# Building a Binder Against VirB8: A Walk Along the Interface

## The target and its site

The target was the inner membrane protein VirB8 from Enterobacteriaceae, a component of type IV secretion systems; the chain used may be a single domain of it.

Target sequence: MDNHTGRVEHVTRTSKTSLTATEAYQKAMAANYVKVRERYVYPSLQDDYETVQVYNAPQVNDDYLALYAGKNAPDKVYKNGAHTVKVEILSNQITDATAPDRVATIRYKKIIRRLADNSTRNEYWDARFTFHSNPDKEMSDAGTRDQLLRLYRHQLADRPRNPGR

The binder was a 67-residue miniprotein of helices and short strands.

Starting binder sequence: GRSLAEVLARQNFYVKLTRAEIEELRASLSPKRRASADRILAVAAKYPPDTKFRVIFRGNELQIELD

The predicted pose of the binder on its target:
């Protein structure tokens, strides 16, 4: 049937409750990772730093540690307690990769506030990462159930949407 | 640093699910999360079948709230 090979024809057969619930869980987990990794609240920075590492595979974690050791470390960029960053998820898609891997593709906004005058600016970002869930592992293991295997992220071009803004 | 258990316990996020969706997700959960899911399913059973819950994941524990 053409319904099985087209986007529309897959809706009813592939949207069974269990598949939908697993995808909803994976979207929420992926969104949480991006929020914790990309937000900045100086008093809780150590907590967020530790949390992100629990989810990172070795290669992802090496890059994460290198970020904090370098000139672009968040505490250097945001000048300790001088700024905060909130993250707003704009889109969130989970797709299949080579089993058992899944891919999260997330677009998000960073809202950067300067505390001295409450001014804000926005940055728009894409994140794409491969992860897998190992249903046989408890969350207490070093390689947590939702380990991130590869991560790419980049800032979108900072172009005004409307002239005069 | 904090222990791994402390780090995992403070991590939380939520998913909006009906009772039926929680039951389906349960099959894919680790044993500890599955046990917690059974406890919240007993609570969810007191509500109409199409009720949406906020299912909060905090490490190996699940909690529910009405949406």
């Amino acid at each position: 049937m053409d319904n099985h090979t087209g986007r529309v024809e897959h809706v009813t057969r592939t949207s069974k409750t269990s598949l939908t619930a697993t995808e909803a869980y994976q979207k929420a987990m992926a969104a949480n990772y991006v929020k914790v990794r990309e937000r900045y609240v100086y008093p809780s920075l150590q907590d967020d730093y530790e949390t992100v590492q629990v989810y990172n595979a070795p290669q992802v974690n090496d890059d994460y540690l290198a970020l904090y050791a370098g000139k672009n470390a968040p505490d250097k960029v945001y000048k300790n307690g001088a700024h905060t960053v909130k993250v707003e998820i704009l889109s969130n898609q989970i797709t299949d990769a080579t089993a058992p891997d899944r891919v999260a593709t997330i677009r998000y906004k960073k809202i950067i506030r300067r505390l001295a005058d409450n001014s804000t600016r926005n940055e728009y970002w894409d994140a794409r990462f491969t992860f897998h869930s190992n249903p046989d592992k408890e969350m207490s293991d070093a390689g947590t159930r939702d380990q991130l295997l590869r991560l790419y992220r980049h800032q979108l071009a900072d172009r005004p949407r409307n002239p005069g803004r | 640093g904090r222990s791994l258990a402390e780090v995992l316990a403070r991590q939380n996020f939520y998913v909006k699910l009906t009772r039926a969706e929680i039951e389906e997700l349960r099959a894919s959960l680790s044993p500890k999360r599955r046990a917690s899911a059974d406890r919240i399913l007993a609570v969810a059973a007191k509500y109409p079948p199409d009720t949406k819950f906020r299912v909060i994941f905090r490490g190996n524990e699940l909690q529910i709230e009405l949406d």

Every structure and every binding effect described here was computed, not measured.

The site combined two target helices, one running from A21 to V36 and the other from D47 to Y55, with a loop from P135 to R145. It offered greasy surface (A21, A24, A28, M29, V54, M139), the aromatic rings of Y25 and Y55, and several acids (D47, E50, E138, D141). In the starting model, binder F13 lay against Y25, A28, M29 and N32, while V7 sat on E50, T51 and V54. Binder R2 and R10 formed salt bridges with the acids of the second helix, and S30 and K32 met E138. This design was the first template. Each candidate below carried a pair of swaps and was compared with the template of the moment.

## The Y25 edge, helix 1 and the M139 loop

The first candidate carried F57→Y + N60→I. What this pair did to binding, relative to the template, was predicted to be a reduction, so the template stayed. Y57, on strand 2, still touched target Y25, but I60 left M139 for D141. Binder L25 and R33 also lost contacts with Y25. One inference is that a greasy isoleucine gained little beside a charged aspartate.

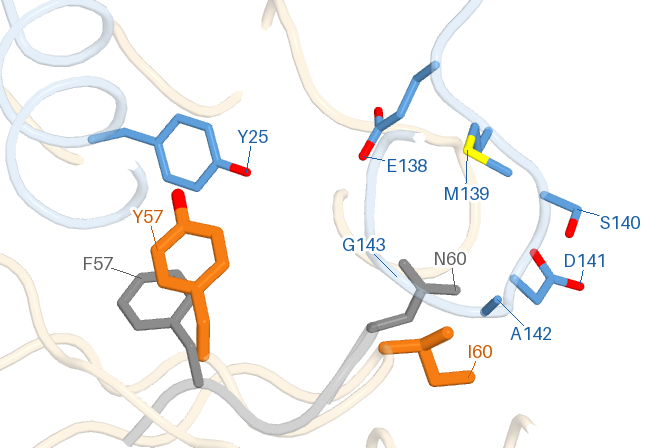
F57→Y and N60→I, with the old side chains in gray, the new ones in orange, and target residues including Y25, M139 and D141 in blue. Each close-up shows one of several predicted models, with close polar atoms joined by dashes; the discussion ignores those that don't recur across predictions.

Next came E24→K + F57→H. The pair was predicted to weaken binding greatly, and the template was kept. E24, on helix 2, had held no steady contact with the target, while F57 had rested on Y25. The model found no reliable placement for the variant, so its contacts cannot be read. Reversing the charge at position 24 may have contributed.

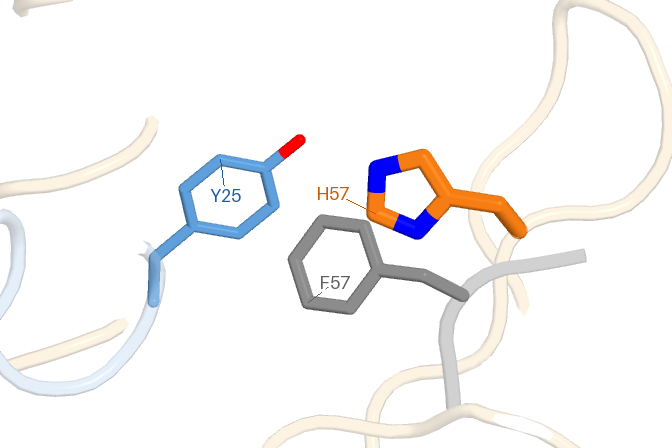
F57→H laid onto the earlier design's pose, beside target Y25.

V7→L + F57→W followed. In the model, the pair rendered the binder less sticky toward the target, and the template held. On helix 1, L7 kept E50 but lost T51 and V54. W57 kept Y25 and added R145, yet R10 lost its salt bridge with E50, and L17 and L25 both came away from A21. The larger leucine perhaps fitted less well than valine.

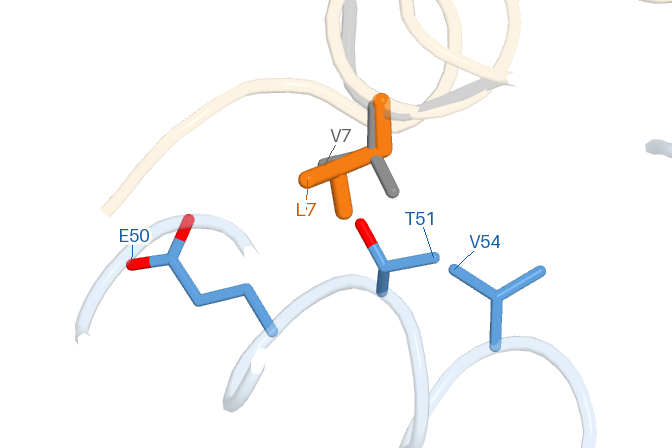
V7→L near target E50, T51 and V54.

Another candidate paired E24→L + G59→Y. Under these swaps, predicted binding was far worse, and the template did not change. G59, in a loop, had only grazed M139. No dependable pose emerged for either new residue. Leucine removed the negative charge at position 24, a plausible but unproven part of the loss.

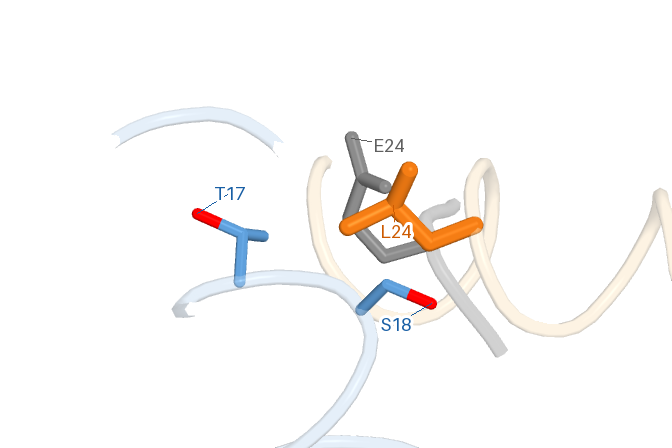
E24→L near target T17 and S18.

## Helix 1 and the acidic patch

L4→K + Q11→H moved to the other end of the interface. This candidate's predicted grip on the target was tighter than before, and it became the new template. L4 had touched V54, S140 and D141; K4 kept V54 and D141. H11 kept T51 but gave up Q11's packing and hydrogen bond with Y55. R10 no longer packed on D47, while E24 gained a hydrogen bond to S18. Lysine's positive charge near D141 is a likely help, though the two swaps were not separated.

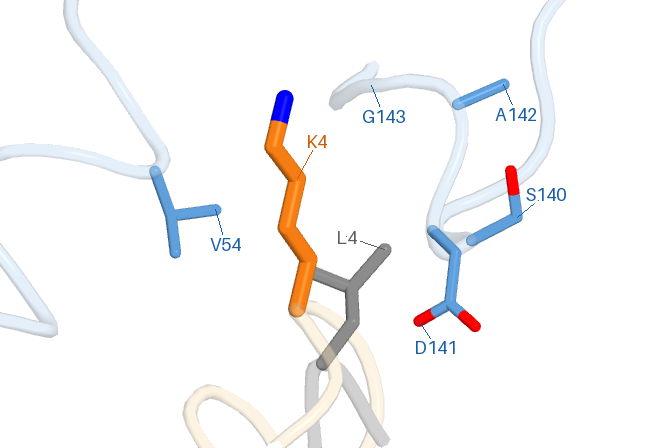
L4→K near target V54, S140 and D141.

From this template, K4→R + F57→L was tried. The pair was predicted to reduce binding sharply, leaving the template in place. K4 had touched V54 and D141, and F57 had touched Y25, but the variant's own contacts could not be resolved. Arginine kept lysine's positive charge, so a change of charge does not explain the drop.

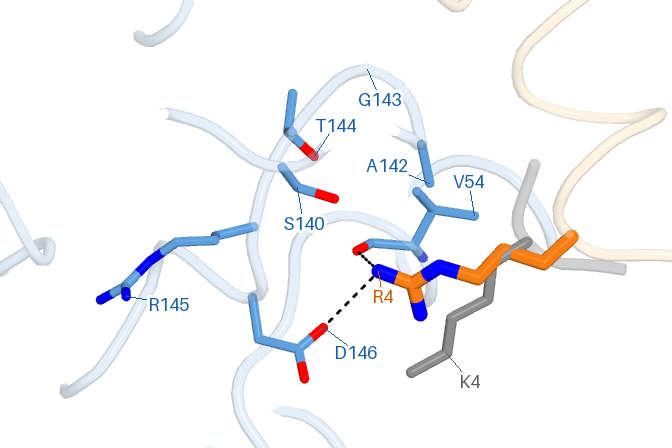
K4→R among target residues including V54, S140 and R145.

R2→K + L17→E came next. It was predicted to weaken binding severely, and the template stood. R2 had bridged both D47 and E50, and L17, on strand 1, had packed on A21. The model gave no trustworthy position for the replacements. Lysine preserved the charge at position 2, so the charged glutamate placed near greasy A21 is the easier suspect.

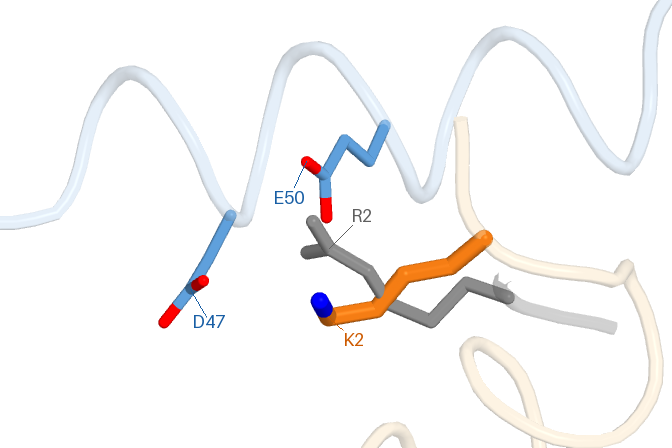
R2→K facing target D47 and E50.

In L8→I + F57→D, both swaps replaced greasy residues. The model made the binder less sticky toward the target, and the template was retained. I8 kept V54 but lost M139, and K4 lost D141. Yet D57 kept its packing on Y25 and added a hydrogen bond there, plus a salt bridge with R145, and R10, E24 and S28 also gained contacts. The contact list therefore does not explain the drop.

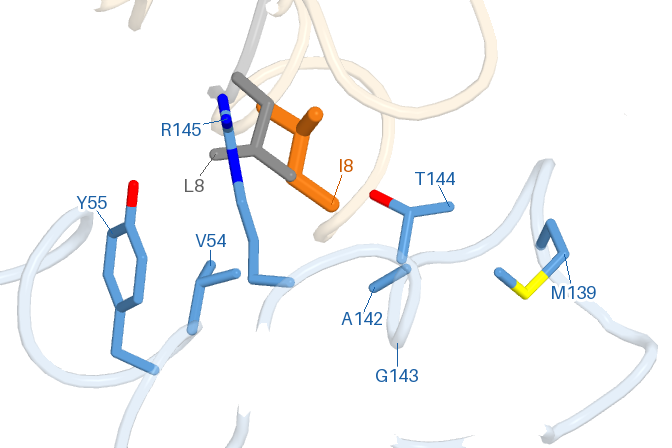
L8→I near target residues including V54, Y55 and M139.

A5→V + F57→Y returned to tyrosine at position 57. Predicted binding was much worse under this pair, and the template remained. The backbone of A5 had hydrogen-bonded to D141, but the variant's arrangement stayed uncertain. Valine is bulkier than alanine and may have crowded this close approach.

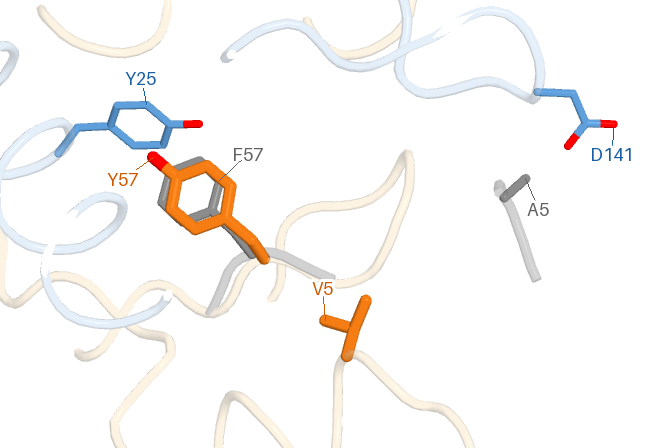
A5→V and F57→Y laid onto the earlier design's pose, near target D141 and Y25.

## Helix 3, helix 1 and the M139 loop

The R33→L + G59→N candidate touched helix 3 and the loop before N60. Its predicted grip on the target was far looser than before, so it was set aside. R33 had hydrogen-bonded to Y25 while sitting near the like-charged R145. Leucine's side chain cannot form that hydrogen bond, which may matter, but the variant had no settled pose to confirm it.

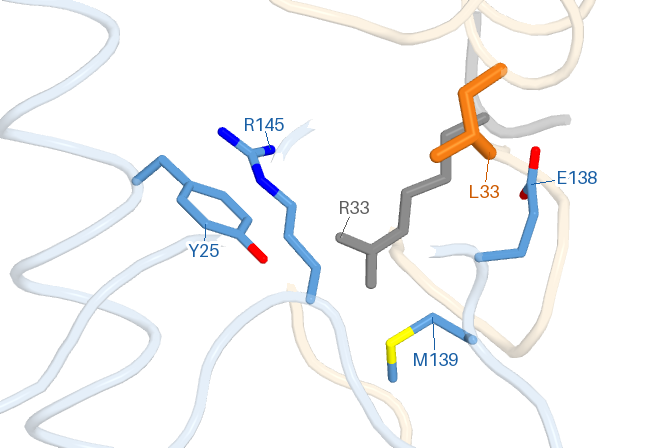
R33→L laid onto the earlier design's pose, near target Y25, M139 and R145.

R10→I + L29→V altered helix 1 and a loop. The pair was predicted to reduce binding heavily, and the template was unchanged. R10 had bridged D47 and E50, whereas L29 had only brushed R145. The model could not place the new side chains with confidence. Isoleucine carries no charge to answer those two acids, a probable cost.

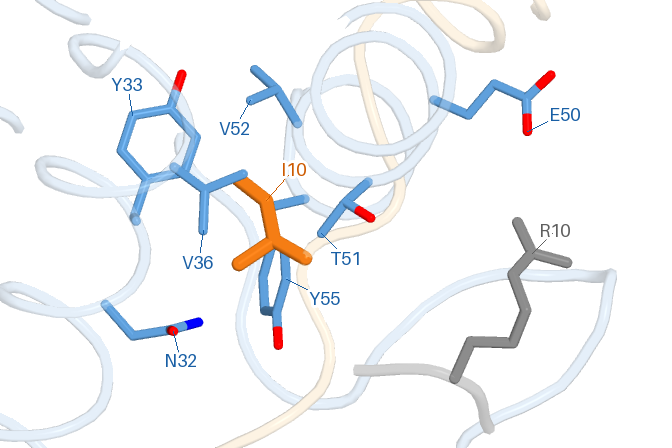
R10→I laid onto the earlier design's pose, among target residues including E50, T51 and Y55.

L8→V + N60→F was the next candidate. It was predicted to weaken binding by a wide margin, and the template persisted. V8 still touched V54 and M139. F60, however, lost N60's packing on M139 and its side chain's hydrogen bond to the M139 backbone, touching E138 instead. R33 also lost its bond to Y25. Phenylalanine cannot replace asparagine's hydrogen bond, which may explain part of the loss.

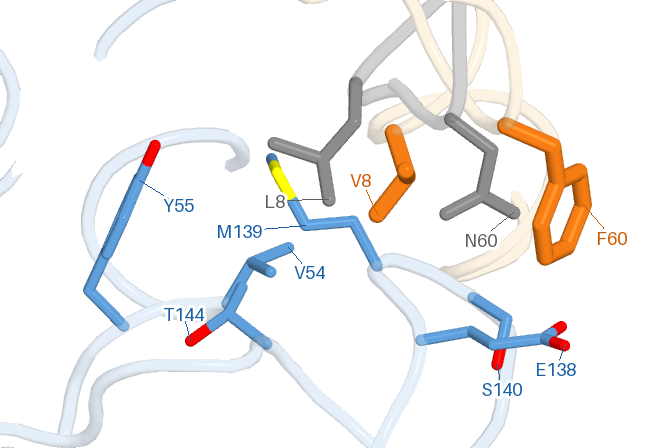
L8→V and N60→F near target residues including V54, E138 and M139.

## Helix 2, helix 1 and the start of helix 3

S3→Q + S28→T made two polar-for-polar changes. In the model, they rendered the binder stickier toward the target, and the candidate became the template. S3 had barely met D141, but Q3 hydrogen-bonded to E50. S28 had grazed P135 and R145, and T28 hydrogen-bonded to R145. L8 also gained S140. The new hydrogen bonds may have helped, but this pair alone cannot say which swap mattered.

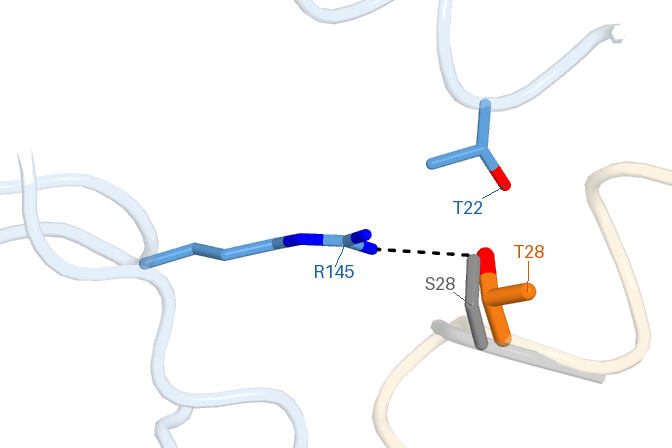
S28→T near target T22 and R145.

L8→W + H11→R then enlarged two side chains. Under them, predicted binding was far worse, and the template carried on. W8 lost V54, M139 and S140 without finding a steady partner. R11 gave up H11's hydrogen bond to N32 but gained packing on D47, a salt bridge with D48 and a hydrogen bond to T51. Elsewhere, A5 lost D141 and R10 lost E50. Tryptophan was probably too large for leucine's place.

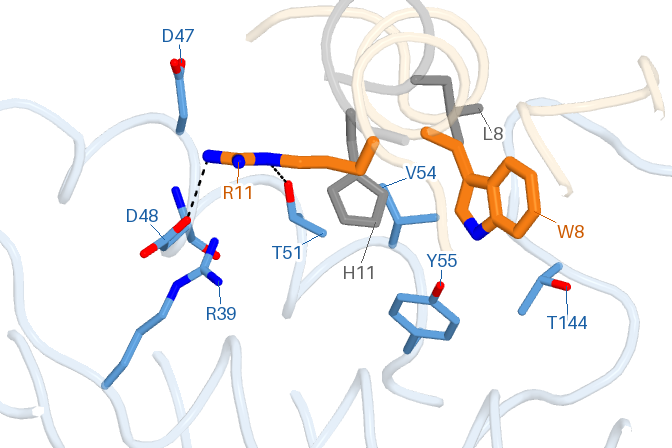
L8→W and H11→R among target residues including D48, T51 and V54.

P31→G + K32→Y reworked the start of helix 3. This variant's predicted grip was much looser than before, and the template stayed put. G31 still only skimmed E138. Y32 kept its backbone hydrogen bond to E138 but lost K32's packing there, and S30 lost its own bond to E138. Glycine is more flexible than proline and may have loosened this end of the helix.

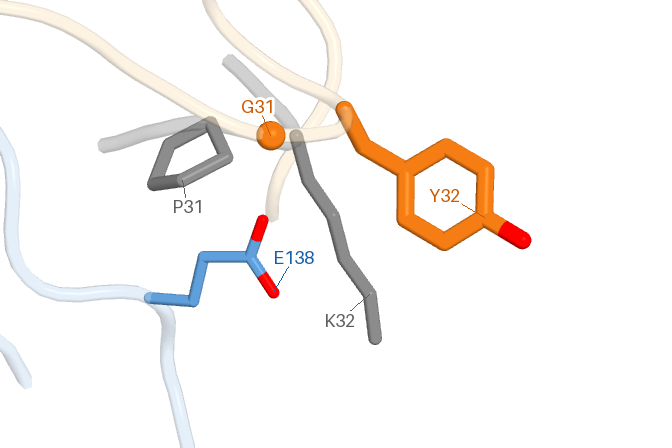
P31→G and K32→Y beside target E138.

K32→R + F57→Y tested a gentler change at position 32. The predicted effect was again a large reduction, and the template survived. K32 had met E138 and F57 had met Y25, but no reliable interface was modelled for the variant. Both swaps were conservative, and the contacts offer no explanation.

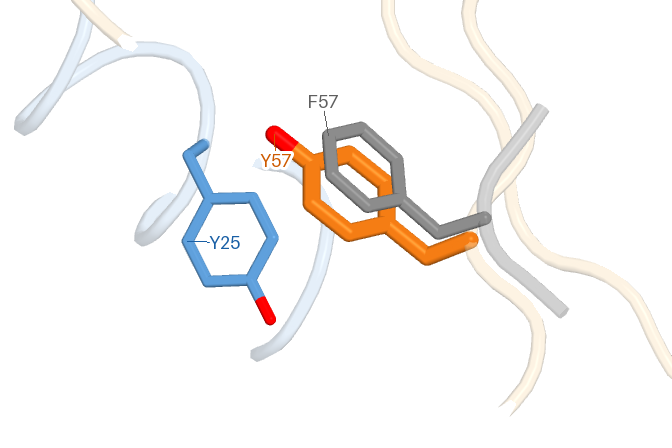
F57→Y laid onto the earlier design's pose, beside target Y25.

L25→W + T28→I changed two residues on helix 2. It was predicted to weaken binding drastically, and the template was kept. L25 had packed on A21 and Y25, and T28 had hydrogen-bonded to R145. The variant's pose was too uncertain to interpret. Isoleucine's side chain cannot make a hydrogen bond, one plausible loss.

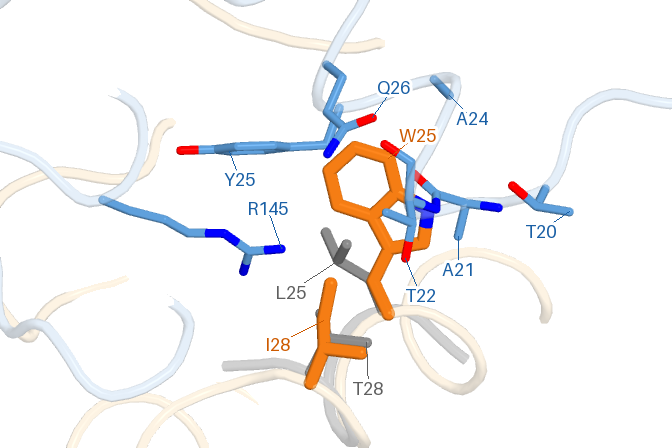
L25→W and T28→I laid onto the earlier design's pose, near target A21, Y25 and R145.

## The Y25–N32 surface and helix 2

Q3→S + F13→W restored serine at position 3 and enlarged the ring on strand 1. In the model, the binder became stickier toward the target, and the candidate became the template. W13 kept all of F13's partners: Y25, A28, M29 and N32. S3 exchanged Q3's bond with E50 for one with D141, and L8 gained Y55 and T144. Tryptophan's broader aromatic surface may have suited this greasy stretch.

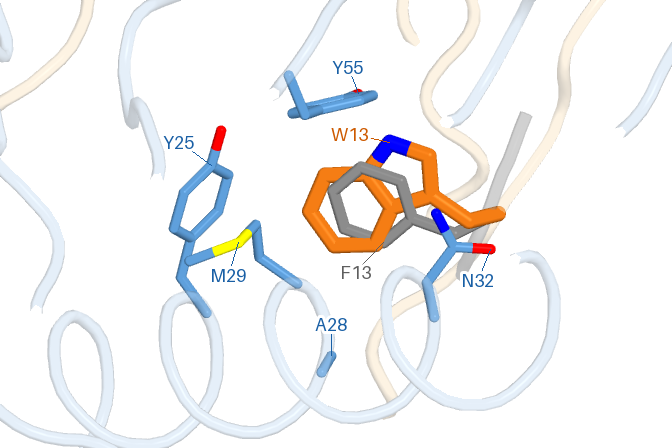
F13→W near target Y25, A28, M29 and N32.

E24→Q + L25→V was the last candidate. Predicted binding was far worse, so the template stood. Q24 kept A21, added T17 and S18, and hydrogen-bonded to the S18 backbone. V25 kept A21 and Y25, while S30 lost D136. The contacts do not account for so large a drop, though glutamine did remove glutamate's negative charge.

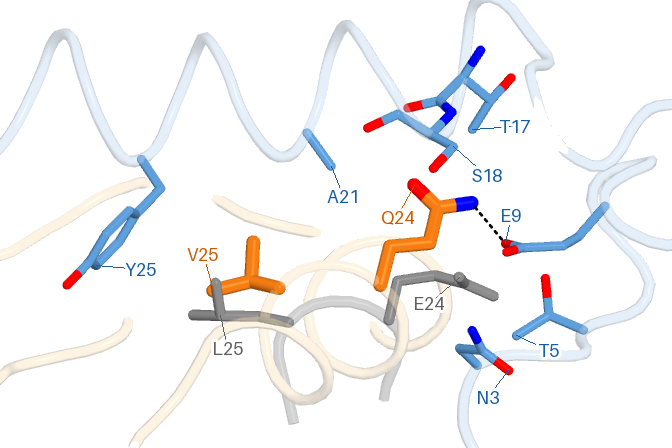
E24→Q and L25→V near target T17, S18, A21 and Y25.

## The final design and what this target wants

The best design was therefore the one carrying K4, H11, W13 and T28, with S3 as at the start. It was predicted to bind far better than the starting design.

Final binder sequence: GRSKAEVLARHNWYVKLTRAEIEELRATLSPKRRASADRILAVAAKYPPDTKFRVIFRGNELQIELD

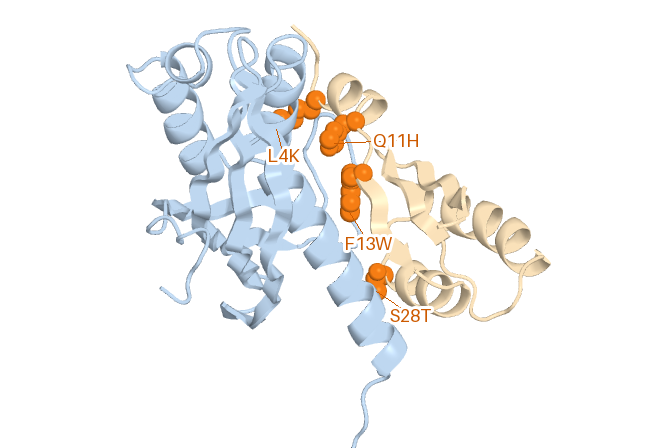
The whole final complex, with the target in pale blue, the binder in pale orange, and side chains that differ from the start as orange spheres.

The predictions favor a broad aromatic residue at binder position 13, lying on Y25, A28, M29 and N32, with tryptophan ahead of phenylalanine in the one pair that tested it. Nearby, they favor keeping F57 against Y25. Tyrosine, histidine, tryptophan, leucine and aspartate all accompanied losses there, though never alone.

Against V54 and M139, they favor leucine at position 8; isoleucine, valine and tryptophan all came with losses. V7 suits E50, T51 and V54, and L25 suits A21 and Y25, where both a larger and a smaller residue fared badly in pairs.

Facing the acids, positive side chains are favored: R2 and R10 toward D47 and E50, K4 near D141, and K32 by E138. Charge is not the whole story, since arginine at 4 or 32 came with large losses. E24 is best left negative, as lysine, leucine and glutamine each accompanied a sharp drop.

Small hydrogen-bonding residues belong at the edges: T28 by R145, and N60 by the M139 backbone. Position 3 is less clear, because serine and glutamine each appeared in an improved pair. The things to avoid are greasy residues at 60, bulk at 8, and loss of R10's charge. Because every swap was tested with a partner, each of these lessons is a lead to test singly.